# Substitutions in a minibinder against a DUF1858 protein

The target was a DUF1858 domain-containing protein from Bacillota: MKITKDMIIADVLQMDRGTAPIFINNGMHCLGCPSSMGESIEDACAVHGIDADKLVKELNEYFEKKEV

The starting design was a 93-residue minibinder: SHHLTKAERAHQQMLAFVLLELQVVGDLVKLAIKSEDKDARLKAIQWAEKHLAANRKAFKEHVDHVPSKKLIRRVRKQFKKTTAALEKLKARQ

Predicted complex (target, then binder):
């Protein structure tokens, strides 16, 4: 697994913008605001009441499927 | 560039975030165009309009302070692309 919850949201999106629906479906609807891009996954999840471990698991599953 | 002040780097970083945001909005709009769920398409329109407006405001606030003309051109071009995608989604309604 290569995504961790201390990574910056903008960095993950720059790796693959296909991760955007994963953030949204987990409740990170603020993703469209420029001020959110510089936050870590963990910090943004804490602010918005999102389960960061679940989100990171789904992000890593996404990248694992692309590798195959 | 190599000699940007702290303030110039901050403005340039904000426009780089605007570019990324517009690309994300465009991608999600294009996915919504393919959806057979009318309610999902309508919600995507509302979400996209909100975030285009927010990114337009951020662009206006920062653009005059951004040294990189290349970045400004990329952001303007992406506004056109993302707006065109949103108009296609709205036309499907």
């Amino acid at each position: 697994m290569k995504i961790t919850k201390d990574m910056i949201i903008a960095d993950v999106l720059q790796m693959d913008r296909g991760t955007a629906p994963i953030f949204i479906n987990n409740g990170m609807h603020c993703l469209g605001c420029p001020s959110s891009m510089g936050e870590s996954i963990e910090d943004a999840c804490a602010v918005h009441g999102i389960d960061a471990d679940k989100l990171v698991k789904e992000l890593n599953e996404y990248f694992e499927k692309k590798e195959v | 560039s190599h000699h940007l002040t702290k303030a110039e780097r901050a403005h340039q970083q904000m426009l780089a975030f605007v570019l990324l945001e517009l690309q994300v909005v465009g991608d999600l709009v294009k996915l919504a165009i393919k959806s057979e769920d009318k309610d999902a398409r309508l919600k995507a329109i509302q979400w996209a309009e909100k975030h285009l407006a927010a990114n337009r405001k951020a662009f206006k606030e920062h653009v005059d302070h951004v040294p990189s003309k290349k970045l400004i051109r990329r952001v303007r071009k992406q506004f056109k692309k993302t707006t065109a995608a949103l108009e296609k989604l709205k036309a499907r309604q």

The site was largely helical. Binder helix 1 laid F17, L20, V24 and L28 across a mostly nonpolar surface that included target A10, L13, A20, P21 and M37, while binder D27 formed a salt bridge with target R17. From helix 2, W47, H51 and N55 hydrogen-bonded to the target backbone at H29 or G32.

All structures and effects here came from computed predictions of the interface, not from measurements. Each mutant was made from, and compared with, the running best, initially the starting design.

## Q23G and D27N

Together, Q23G and D27N were predicted to be very harmful. Both original residues had touched target R17, and the mutant could not be placed reliably. Losing the salt bridge or loosening the helix with glycine could each have been responsible.

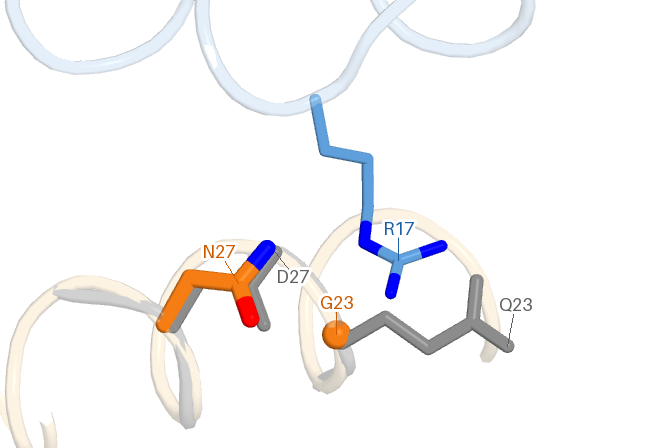
Q23G and D27N overlaid on the earlier pose, with old side chains gray, new ones orange and target R17 blue. These views use one predicted model apiece and draw its polar contacts as dashes; the description keeps to bonds found in a majority of the models.

## L20S and L28Y

Predicted affinity fell sharply with L20S and L28Y. Binder L20 had nestled among target A10, L13, Q14, R17 and M37, and binder L28 against target A20, P21 and I24. No dependable complex emerged; serine may have left a hydrophobic gap, or tyrosine may have crowded its patch.

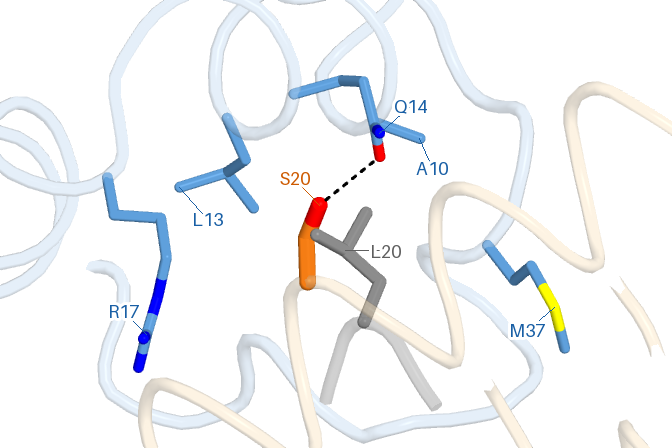
L20S among target A10, L13, Q14, R17 and M37.

## L28I and H51K

The mutant carrying L28I and H51K underperformed in silico. It altered the branching of a side chain facing target P21 and removed a histidine hydrogen-bonded to the target G32 backbone. Its pose was uncertain, and neither substitution could be blamed alone.

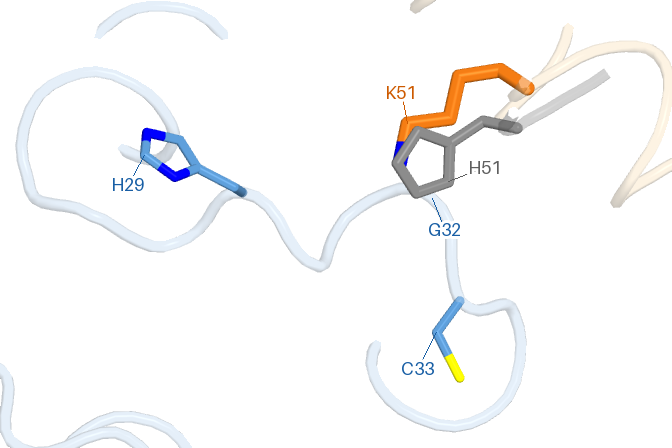
H51K beside target H29, G32 and C33.

## W47F

W47F was predicted to be harmless, but brought no gain and was not kept. Phenylalanine still touched target I24 while losing the G32 contact and the hydrogen bond to the H29 backbone. That bond appeared dispensable, although contacts also shifted along binder helix 1 and may have compensated.

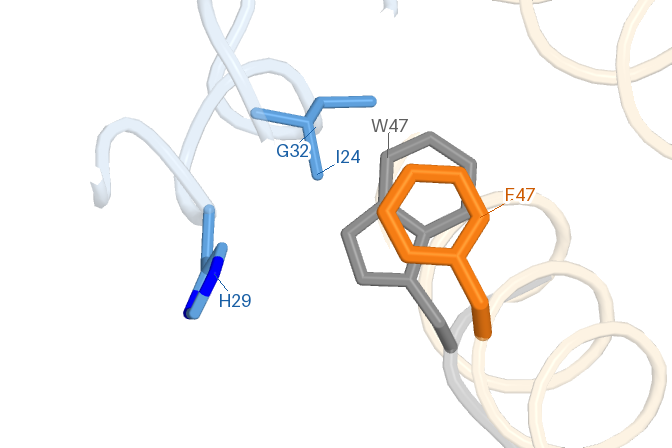
W47F beside target I24, H29 and G32.

## A58V

A58V left predicted affinity about the same and was set aside. On helix 2, valine rested against target P34, which alanine had only grazed, and binder Q23 gained a hydrogen bond to target R17. Extra contacts did not guarantee a better result.

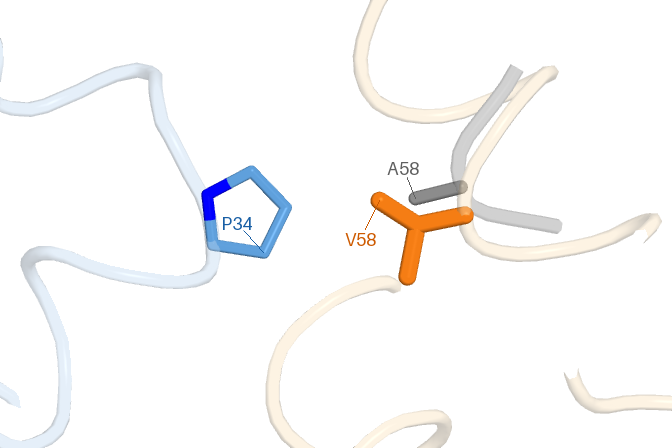
A58V next to target P34.

## F17Y

F17Y was favored by the calculation and became the running best. Tyrosine covered target A10, M37 and G38 just as phenylalanine had. The added hydroxyl showed no hydrogen bond to the target, so the contacts did not explain the gain.

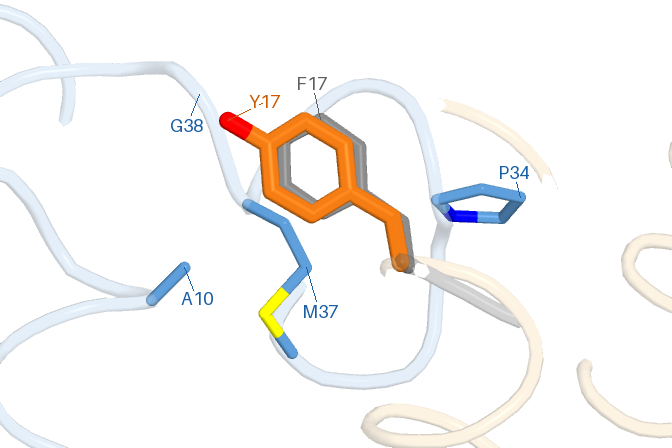
F17Y with target A10, P34, M37 and G38.

## V25I and H51F

With V25I and H51F, predicted affinity rose sharply, and both were carried forward. Binder H51 had been hydrogen-bonding to the backbone of target H29, G32 and C33; phenylalanine lay against those residues without such bonds, and binder E21 also lost its hydrogen bond to target G32. Isoleucine, like valine, only brushed that glycine. A better nonpolar fit may have outweighed the lost bonds, but the credit belonged to the pair.

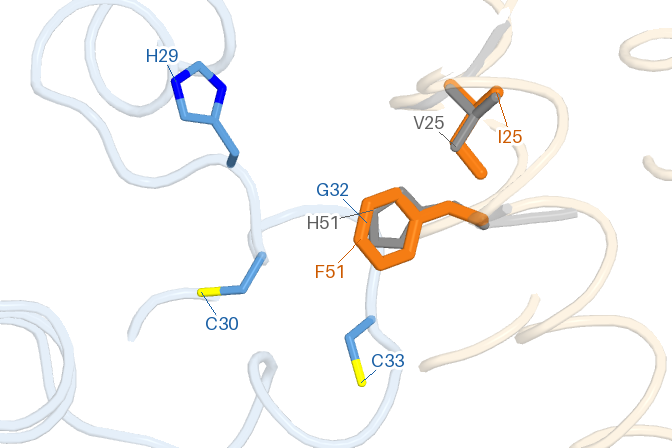
H51F and V25I near target H29, C30, G32 and C33.

## Y17D

Y17D was computed to be highly unfavorable. The ring covering target A10, M37 and G38 was gone, and the prediction no longer settled on a trustworthy arrangement. A short, charged side chain probably suited this nonpolar patch poorly, since burying a carboxylate strips it of water.

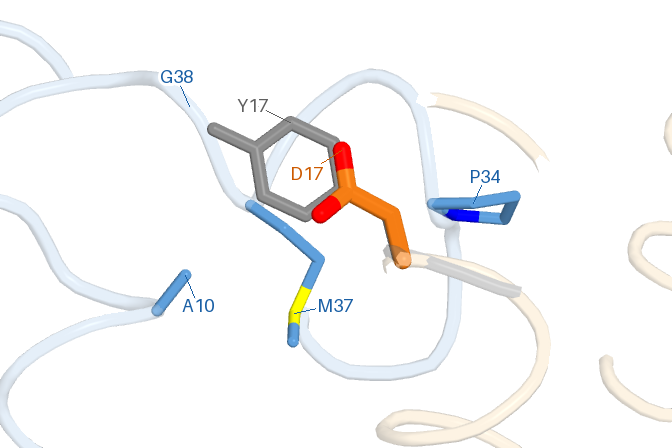
Y17D facing target A10, P34, M37 and G38.

## Q23W

The Q23W mutant underperformed badly in silico. Tryptophan kept glutamine's contact with target R17, but binder L20, E21 and L28 lost touch with target R17, C33 and A20, respectively, while contacts appeared at target P34 and S35. The bulky indole may have shifted how helix 1 sat.

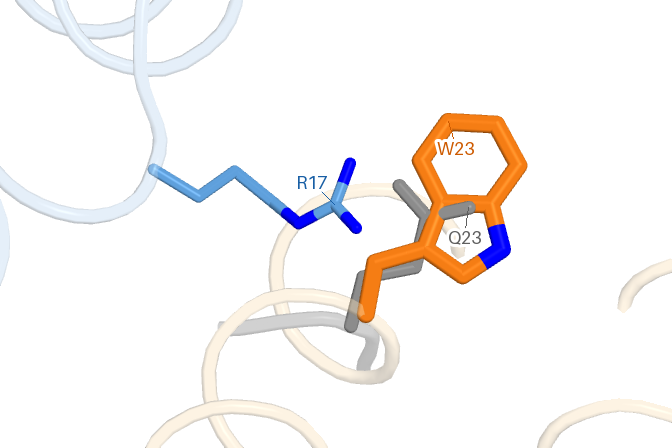
Q23W next to target R17.

## F51S

F51S outperformed the running best in silico and was retained. Serine touched only target G32, whereas phenylalanine had also reached H29 and C33. The ring was therefore not needed to sustain the earlier gain. A small residue might sit more easily against this stretch of backbone, though the contacts alone did not account for the improvement.

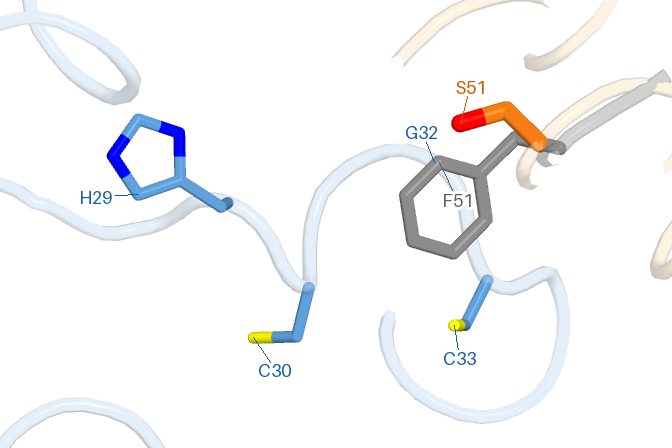
F51S near target H29, C30, G32 and C33.

## Q23Y

Q23Y was computed to be neutral, so glutamine stayed. Tyrosine also leaned on target R17, and binder L20 again lost its contact there, making that loss an unlikely sole cause of the tryptophan result. The smaller ring was perhaps easier to accommodate.

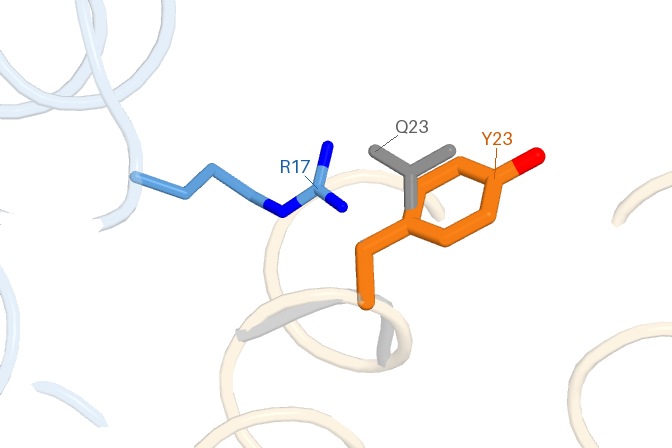
Q23Y next to target R17.

## L20M and N55Y

The calculation strongly disfavored L20M with N55Y and gave no reliable pose. Methionine put a more flexible chain where leucine had fitted between target L13, M37 and their neighbors. Tyrosine replaced an asparagine that touched target P34 and hydrogen-bonded to the G32 backbone. Either could have disturbed the fit.

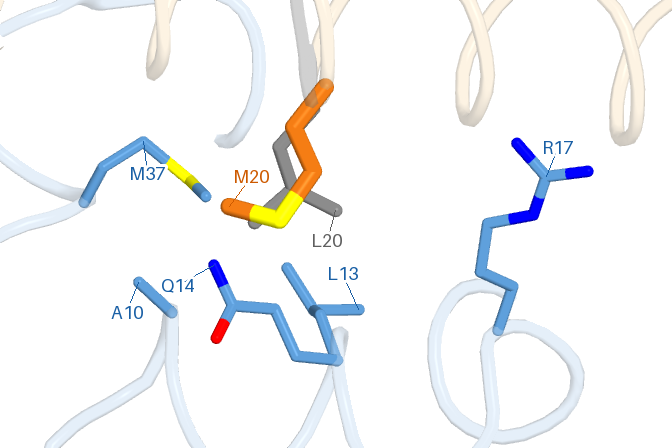
L20M among target A10, L13, Q14, R17 and M37.

## Y17E

Predicted affinity fell steeply with Y17E. Glutamate reached target M37 but gave up tyrosine's contacts with A10 and G38. Like the aspartate result, this suggested that the patch preferred a broad, uncharged ring to an acid.

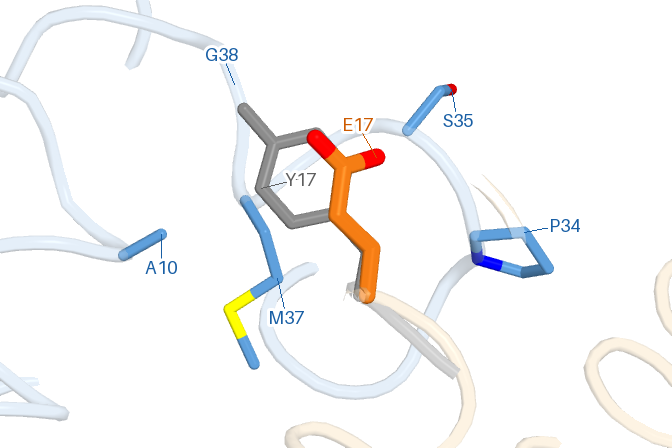
Y17E with target A10, P34, S35, M37 and G38.

## Y17F and V24Q

Combining Y17F with V24Q was predicted to be very harmful. Binder V24 had touched target L13 and R17, and the mutant's placement was uncertain. Phenylalanine undid an earlier gain but had supported the starting interface, so a polar glutamine beside target L13 was a plausible further cause, though untested alone.

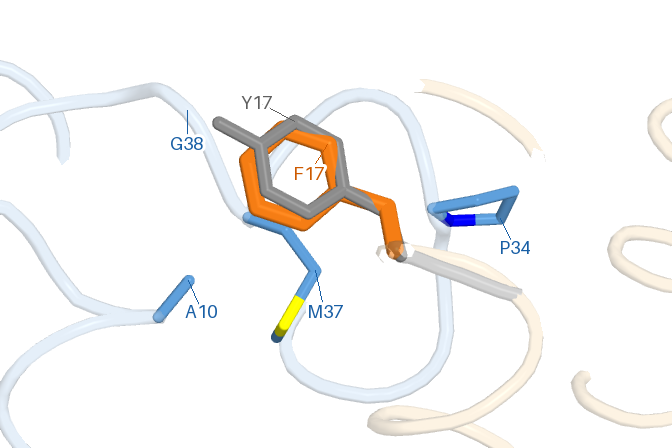
Y17F overlaid on the earlier pose, near target A10, P34, M37 and G38.

## L20N and W47S

L20N and W47S together were computed to be strongly unfavorable. Polar residues replaced both the leucine on the target's L13 and M37 patch and the tryptophan against its I24, H29 and G32. No convincing complex remained, probably because hydrophobic surface was lost, but the two effects could not be separated.

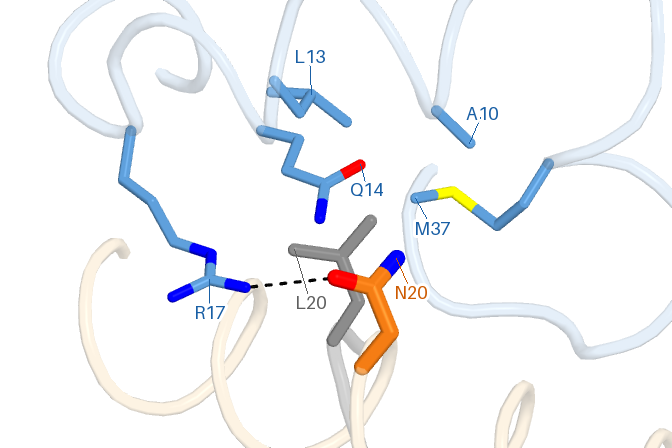
L20N among target A10, L13, Q14, R17 and M37.

## E21A

E21A made little difference to predicted affinity and was not adopted. Glutamate had lain against target G32, P34 and M37, whereas alanine only skimmed G32 and M37. Binder Y17 and V18 picked up contacts with target P34, possibly offsetting the loss.

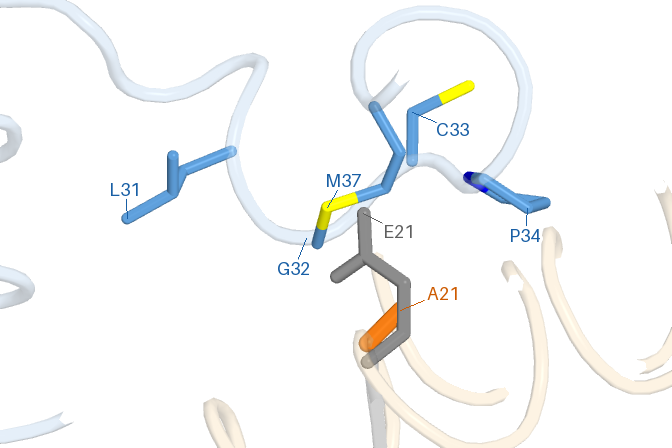
E21A beside target L31, G32, C33, P34 and M37.

## The final design and what the target favored

The overall best design carried F17Y, V25I and H51S, the last reached by way of phenylalanine. It far outperformed the starting design in silico, and its interface was predicted with confidence.

Its sequence was: SHHLTKAERAHQQMLAYVLLELQVIGDLVKLAIKSEDKDARLKAIQWAEKSLAANRKAFKEHVDHVPSKKLIRRVRKQFKKTTAALEKLKARQ

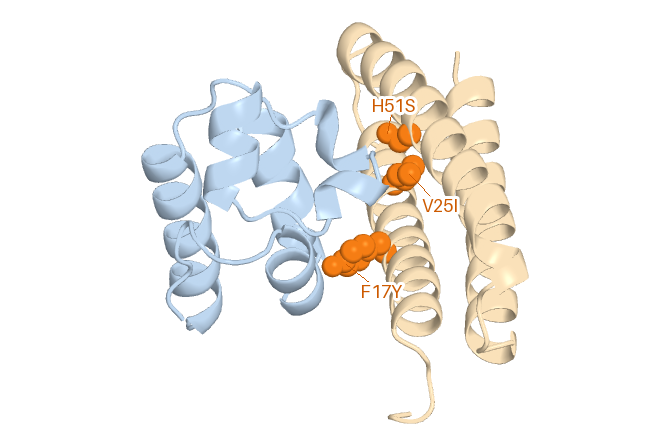
The whole final complex, with the target pale blue, the binder pale orange and side chains that differ from the start as orange spheres.

The predictions favored a largely hydrophobic face on binder helix 1. Position 17 did best with an aromatic ring over target A10, M37 and G38, tyrosine ahead of phenylalanine. Binder L20, V24 and L28 continued that face, and D27 paired with target R17. Every mutant that altered one of these four fared worse, although each also carried a second substitution.

On helix 2, the calculations accepted tryptophan or phenylalanine at position 47, against target I24. With binder I25 present, they preferred a small serine to phenylalanine at position 51, beside target G32, and the best design kept its N55 hydrogen bond to that glycine's backbone. Alanine at binder position 21, tyrosine at 23 and valine at 58 were tolerated without benefit.

The predictions argued most directly against acids at binder position 17 and tryptophan at 23. On the weaker evidence of paired substitutions, they also discouraged polar residues at 20 and 24 and giving up the salt bridge to target R17.